Nanobody side chains at a helix and loop site of a DUF3775 protein

A surface that mixes aromatic rings with charged and polar groups poses two chemical problems at once: a binder has to cover the nonpolar faces, and it has to compensate any polar group that it cuts off from water. The target here, a DUF3775 domain-containing protein from Hyphomicrobiales, presented such a surface on its helices and a short loop. All structures and outcomes below are model predictions, and none was checked by experiment.

Target sequence: MLQDHDDDPVREELGSLISELSVDEQIDLVALTWLGRDDGRAADWDDVREQATYAHNRHTADYLCGNPLLDDHLEAGLDAIGLSCSG

Starting nanobody: QVQLQESGGGLVQAGGSLRLSCAASGRTKYLGAMGWFRQAPGKEREFVAAVSLSSGSTYYADSVKGRFTISRDNAKNTVFLQMNSLKPEDTAVYYCAGDDFDGPNEEGFNVLYWGKGTQVTVSS

Numbering is sequential along each chain and follows no antibody scheme. At the start, binder Phe101 in CDR3 lay among target Val30, Trp34, Ala55, His56, Asn57, Thr60 and Tyr63. In CDR1, binder Tyr30 rested against target Trp34 and Gln51, while binder Arg27 and Lys29 formed salt bridges to target Asp47 and Asp38, respectively. Each round applied script-chosen replacements to the reference, meaning the best design so far, and was judged against it.

Round 1 combined Tyr30→Val, Asp99→Thr and Asp100→Ile, and ranked far worse than the starting design. Binder Tyr30 and Asp100 had both touched target Trp34, and Asp100 had hydrogen-bonded to target Gln51, whereas Asp99 only grazed the target. The variant could not be placed reliably, so its contacts were unknown, but losing both a ring and a hydrogen bond was a plausible cause.

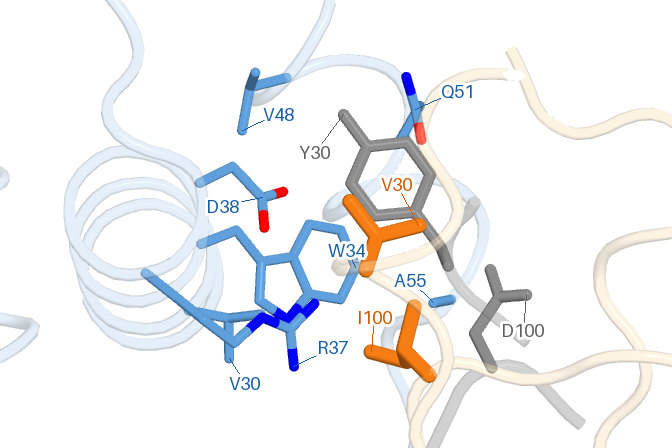
Tyr30→Val and Asp100→Ile near target Trp34 and Gln51, with old side chains gray, new ones orange and target residues blue. Dashes in these pictures mark polar contacts in a single prediction; only those that persist from model to model count as bonds in the text.

In round 2, Tyr30→Ala with Asp102→Ser was strongly disfavored by the calculation, and no dependable pose emerged. Binder Asp102 had only brushed target Tyr63. Suspicion therefore fell on position 30, where a methyl group could hardly replace a ring against target Trp34 and Gln51.

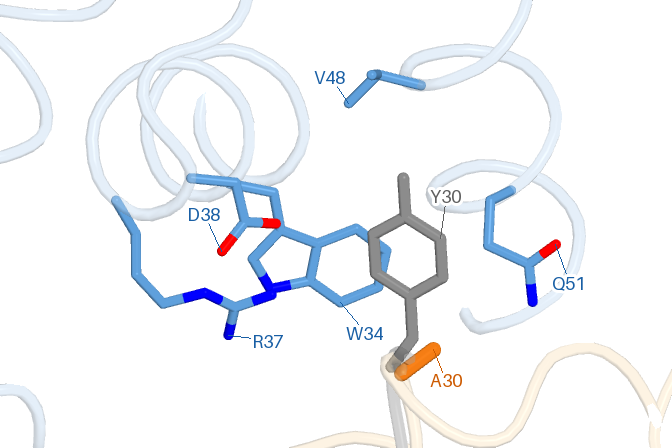
Tyr30→Ala, overlaid on the reference pose, near target Trp34, Val48 and Gln51.

Round 3 introduced Asp100→Glu, Phe101→Gly and Asn110→Lys. The predicted effect was strongly negative, with the binding geometry unresolved. Glycine removed the binder's most widely engaged side chain and probably loosened CDR3, although the hydrogen bonds from binder Asp100 to target Gln51 and from binder Asn110 to target His59 were also at stake.

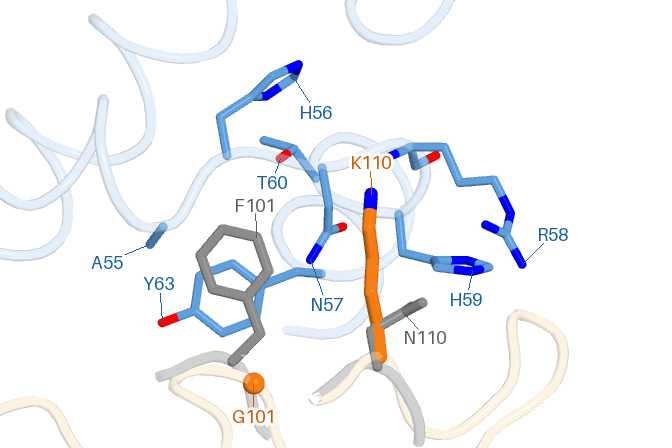
Phe101→Gly and Asn110→Lys, overlaid on the reference pose, near target Asn57, His59 and Tyr63.

Asn110→Tyr and Leu112→Val, in round 4, were far inferior by the score. Binder Asn110 had bonded to target His59, and binder Leu112 had covered target Tyr54 and Ala55. Tyrosine may have been too bulky and valine too short, but there was no trustworthy structure to confirm either idea.

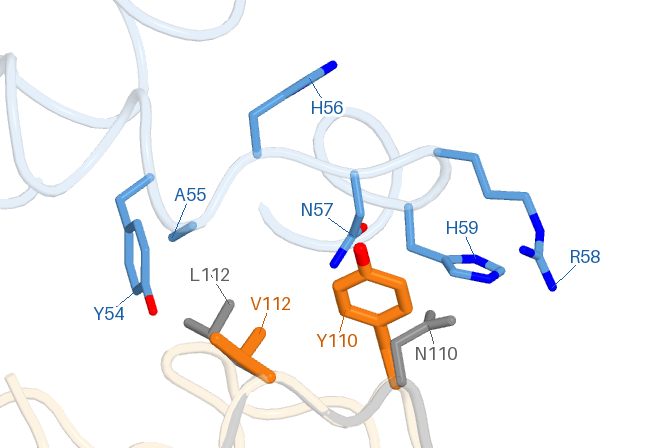
Asn110→Tyr and Leu112→Val, overlaid on the reference pose, near target Tyr54, Ala55 and His59.

Round 5 tried Phe101→Val, Asn110→Glu and Tyr113→Ser, which were predicted to destabilize the complex severely. The binder gave up the ring at 101 along with Tyr113, which had leaned on target Tyr54 and hydrogen-bonded to target Gln51. So much lost aromatic surface could explain why it found no definite position.

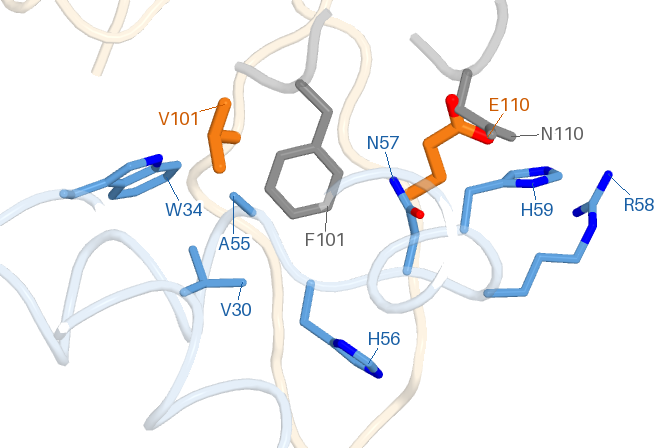
Phe101→Val and Asn110→Glu, overlaid on the reference pose, near target Trp34, Asn57 and His59.

With Asp100→Leu, Phe101→Tyr and Asn110→Tyr, round 6 ranked far worse and yielded no credible pose. Position 101 stayed aromatic, but the small polar side chains that had bonded to target Gln51 and His59 both became more hydrophobic. Crowding or unsatisfied polar groups may have followed.

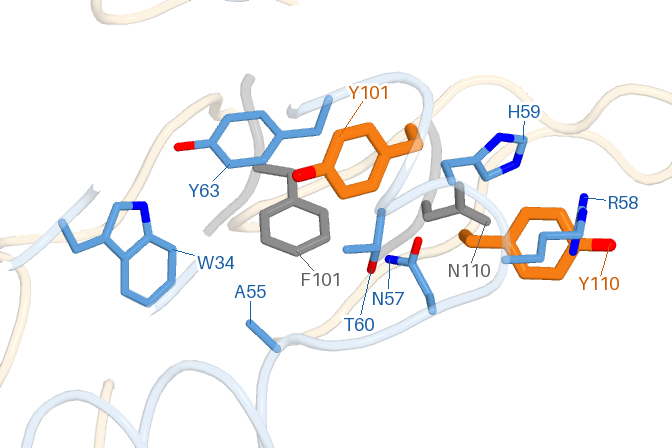
Phe101→Tyr and Asn110→Tyr, overlaid on the reference pose, near target His59, Thr60 and Tyr63.

Round 7 brought Tyr30→Leu, Asp100→Asn and Tyr113→Ile, and the calculation disfavored them heavily. All three original residues had contacted target Gln51. The new arrangement was uncertain, but aliphatic side chains may have been poor substitutes for the tyrosines beside target Trp34 and Tyr54.

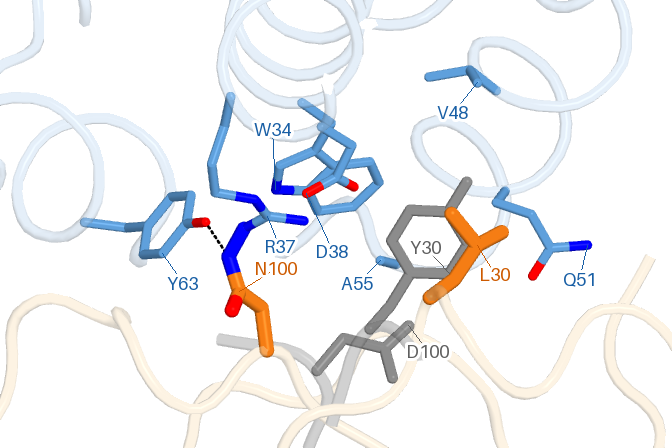
Tyr30→Leu and Asp100→Asn beside target Trp34, Gln51 and Ala55.

For Tyr30→Ile, Phe101→Tyr and Asn110→Gln in round 8, the predicted effect was sharply negative, again without a reliable pose. Isoleucine offered no flat face to target Trp34, and the longer glutamine may have misplaced the amide that had met target His59. The starting design remained the reference.

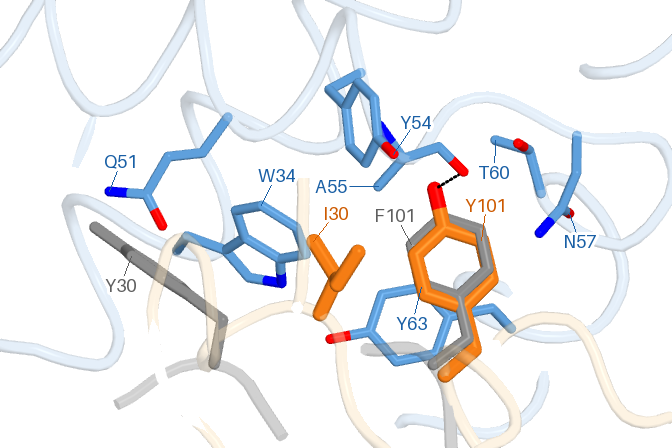
Phe101→Tyr and Tyr30→Ile with target Trp34, Gln51, Thr60 and Tyr63.

Round 9 combined Lys29→Arg, Asp100→Ser and Asn105→Asp, and ranked better. Binder Arg29 exchanged the salt bridge to target Asp38 for a backbone hydrogen bond with target Arg37. Ser100 still touched target Trp34 but no longer reached Ala55 or Gln51, and position 105 had no lasting contact before or after. Binder Tyr113 also lost its bond to target Gln51, and binder Asn110 its packing against target His59. These changes, mostly losses, did not explain the gain. All three replacements were carried forward.

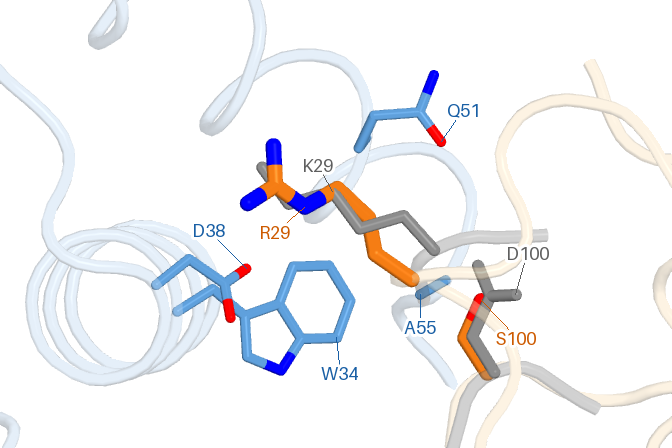
Asp100→Ser and Lys29→Arg with target Trp34, Asp38, Gln51 and Ala55.

In round 10, Arg27→Thr, Phe101→Tyr and Leu112→Met were inferior by the score. Binder Tyr101 kept the ring's packing and added hydrogen bonds to target Thr60 and the Ala55 backbone, while Met112 reached target Ala55 as well as Tyr54. Binder Asp105 and Glu107 also engaged target His59 and Arg58, respectively. Against this, Thr27 lost the salt bridge to target Asp47 and the contact with Gln51. That loss or methionine's flexibility may have outweighed the new bonds.

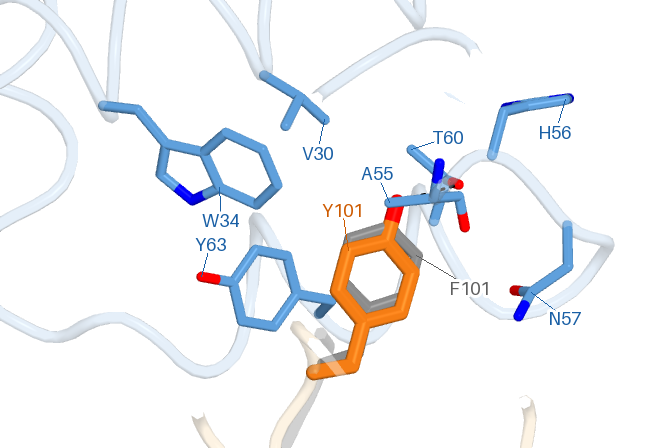
Phe101→Tyr among target Trp34, Ala55, Thr60 and Tyr63.

Round 11 paired Ser100→Asn with Asn110→Lys and was disfavored by the calculation. Binder Asn100 regained contact with target Ala55, both it and Tyr113 bonded to target Gln51, and binder Asp105 and Glu107 engaged the target loop. Lys110, like the asparagine before it, only skimmed the surface. The contacts left the result unexplained, though a positive charge near target Arg58 may have been costly.

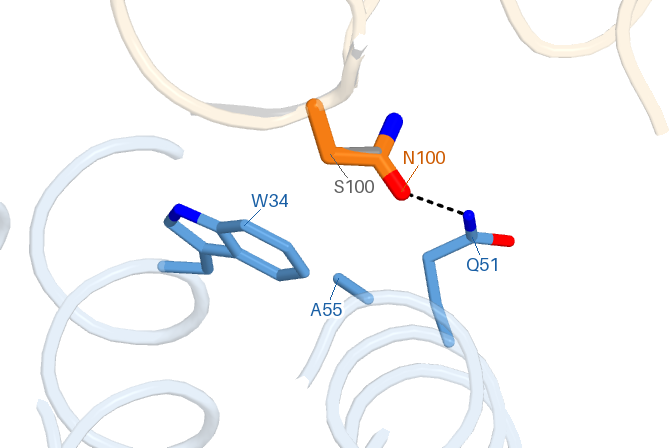
Ser100→Asn beside target Trp34, Gln51 and Ala55.

The binder replacements Ser57→Arg and Ser100→Arg, in round 12, were predicted to destabilize the complex greatly, and the nanobody could not be positioned with confidence. Ser57 in CDR2 had made no persistent contact, so the likelier problem was fitting a long, charged arginine where Ser100 had met target Trp34.

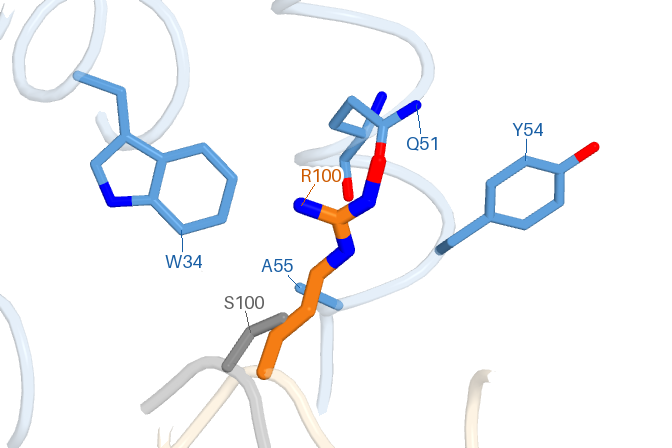
Ser100→Arg beside target Trp34, Gln51, Tyr54 and Ala55.

Round 13 tested Asp99→His with Phe101→Tyr and ranked far worse, leaving the pose undetermined. Tyrosine had fitted at 101 in round 10, which pointed toward position 99. Binder Asp99 made only glancing contact with target Asn57, so its role may have been to support the shape of CDR3.

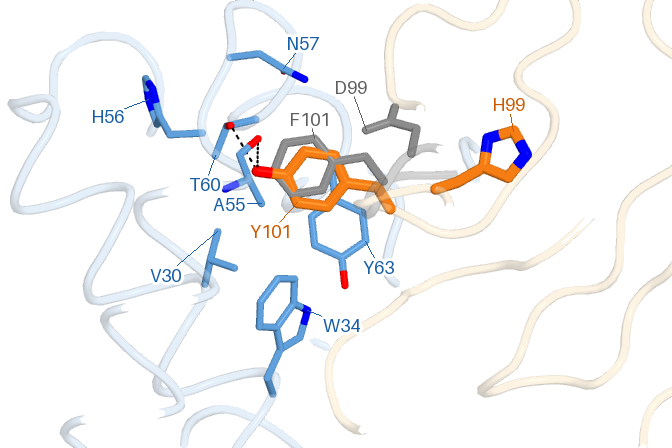
Phe101→Tyr and Asp99→His with target Trp34, Asn57, Thr60 and Tyr63.

Arg27→Asn and Ser100→Ala followed in round 14, with a negative predicted effect. Binder Asn27 lost hold of target Asp47 and Gln51, while Ala100 kept the contact with target Trp34. A salt bridge from binder Glu107 to target Arg58 and packing of binder Leu112 on target Ala55 appeared, but apparently did not offset losing the arginine, the serine hydroxyl or both.

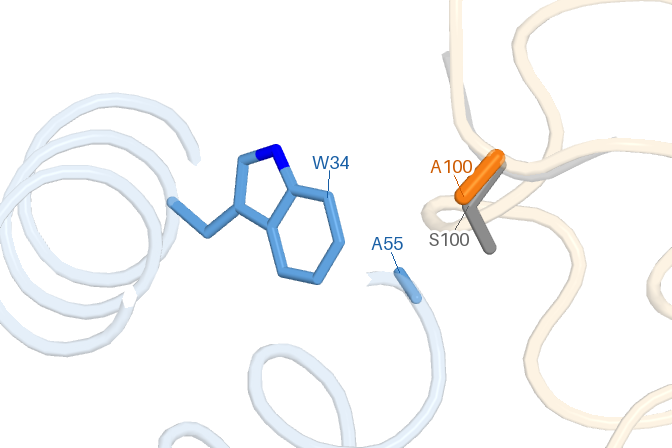
Ser100→Ala beside target Trp34 and Ala55.

Round 15 made the binder replacements Ser57→Thr, Asp99→Gly and Leu112→Ile, and was far inferior by the score. No convincing pose was found. Of the original residues, only Leu112 had real contact, with target Tyr54. Branching closer to the backbone may have spoiled that fit, or glycine may have slackened the base of CDR3.

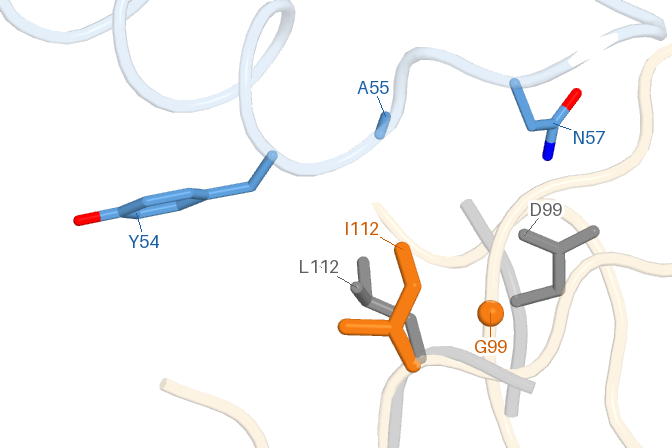
Leu112→Ile and Asp99→Gly, overlaid on the reference pose, near target Tyr54, Ala55 and Asn57.

In round 16, Arg27→Thr with Gly108→Arg was favored by the calculation. Where glycine had offered no steady contact, binder Arg108 lay against target His59 and formed a salt bridge with target Asp62. Binder Leu112 gained a backbone hydrogen bond with target Tyr54 and packing against Ala55. Thr27 again gave up target Asp47 and Gln51, so the gain plausibly came from Arg108, although it was not tested alone. Both replacements entered the reference.

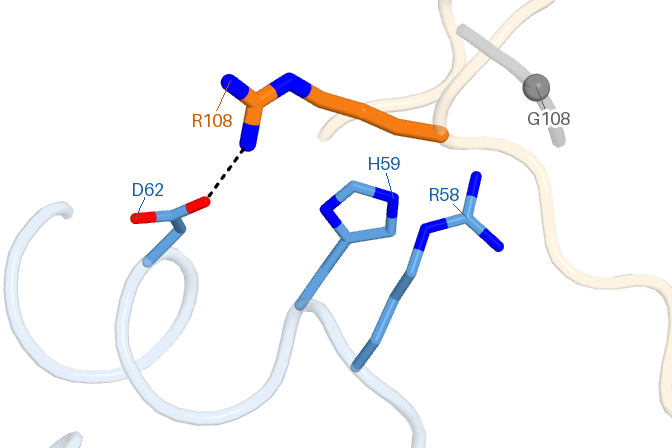
Gly108→Arg with target Arg58, His59 and Asp62.

Round 17 paired Phe101→Tyr with Gly103→Phe and ranked far better. Binder Tyr101 kept its packing on target Trp34, Ala55, Asn57, Thr60 and Tyr63 and added a hydrogen bond to Thr60. Phe103 spread over target His59, Asp62 and Tyr63, which the glycine had not engaged. Binder Arg108 lost its salt bridge, and Asn110 drew back from target Asn57. Because Tyr101 had previously appeared only in losing combinations, burial of the new ring was the more tempting explanation, but the two effects were not separated. Both replacements were kept.

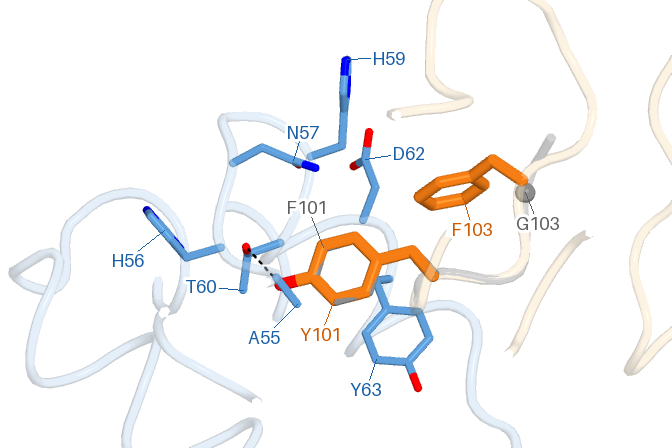
Phe101→Tyr and Gly103→Phe with target His59, Thr60, Asp62 and Tyr63.

Arg108→Pro and Asn110→Ser, in round 18, had a strongly negative predicted effect. Binder Pro108 no longer reached target His59, although Ser110 hydrogen-bonded to that residue and Tyr101 gained contacts. Elsewhere, binder Arg29 left target Asp38, binder Asp102 left target Tyr63, and Leu112 lost its backbone bond with target Tyr54. Such scattered changes suggested a shift of the whole binder, perhaps because proline constrained CDR3.

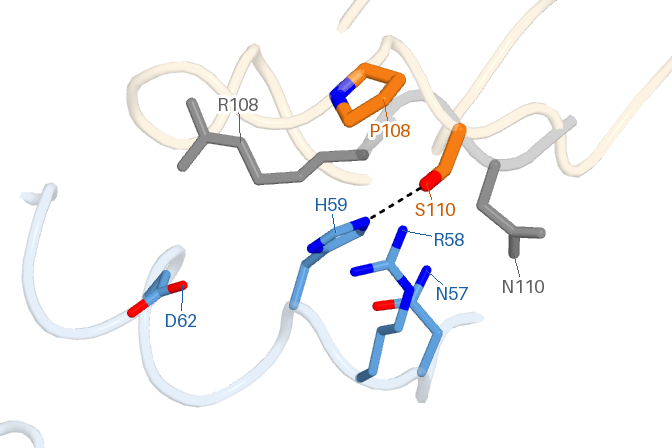
Asn110→Ser and Arg108→Pro with target Asn57, Arg58, His59 and Asp62.

Round 19 tried Ser100→Leu and Glu107→Asp, and ranked about level with the reference, which was retained. Binder Leu100 touched target Ala55 as well as Trp34, and Tyr30 reached target Val48, but Leu112 lost target Ala55. The shorter Asp107 no longer formed the salt bridge to target Arg58. Gains and losses may have cancelled, or neither replacement mattered much.

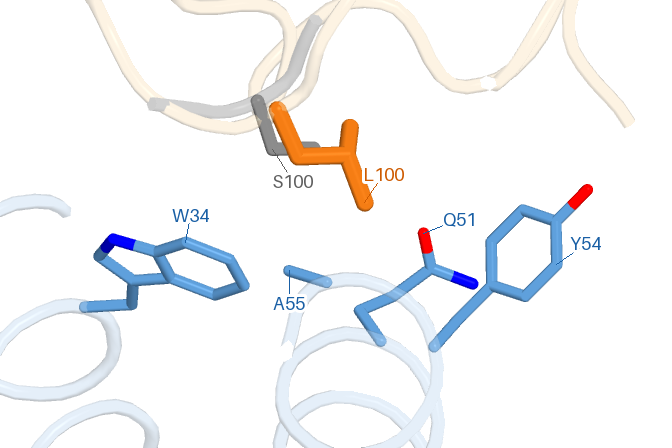
Ser100→Leu beside target Trp34, Gln51, Tyr54 and Ala55.

The best design overall came from round 17 and ranked far better than the start, with a confidently predicted interface. It carried Arg27→Thr, Lys29→Arg, Asp100→Ser, Phe101→Tyr, Gly103→Phe, Asn105→Asp and Gly108→Arg.

Final sequence: QVQLQESGGGLVQAGGSLRLSCAASGTTRYLGAMGWFRQAPGKEREFVAAVSLSSGSTYYADSVKGRFTISRDNAKNTVFLQMNSLKPEDTAVYYCAGDSYDFPDEERFNVLYWGKGTQVTVSS

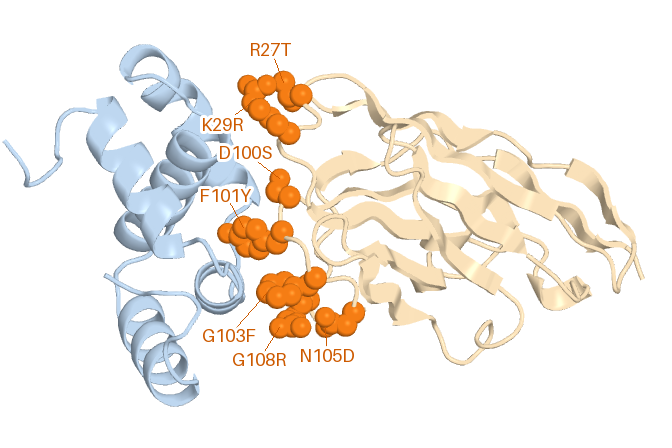
The whole final complex, with the target pale blue, the binder pale orange and side chains that differ from the start as orange spheres.

The predictions favored an interface carried by aromatic binder residues: Tyr30 on target Trp34 and Gln51, Tyr101 among target Trp34, Ala55 and Tyr63 with a bond to Thr60, Phe103 across target His59, Asp62 and Tyr63, and Tyr113 on target Tyr54 with its bond to Gln51 restored. Binder Leu112 supplied aliphatic cover for target Tyr54 and Ala55. Long charged side chains suited the margins, with Arg29 at target Arg37 and Asp38, Glu107 at target Arg58, and Arg108 at target His59. The salt bridge to target Asp47 appeared dispensable. Binder position 100 did well with serine and tolerated leucine in one setting.

Since every round changed several residues, the warnings are inferences. The calculation disfavored every combination that removed a ring at binder position 30, 101 or 113, replaced Asp99, Asn110 or Leu112, or put arginine at 100 or proline at 108. Extra hydrogen bonds did not reliably help, and the largest predicted gain came when the existing rings stayed aromatic and another was added beside them.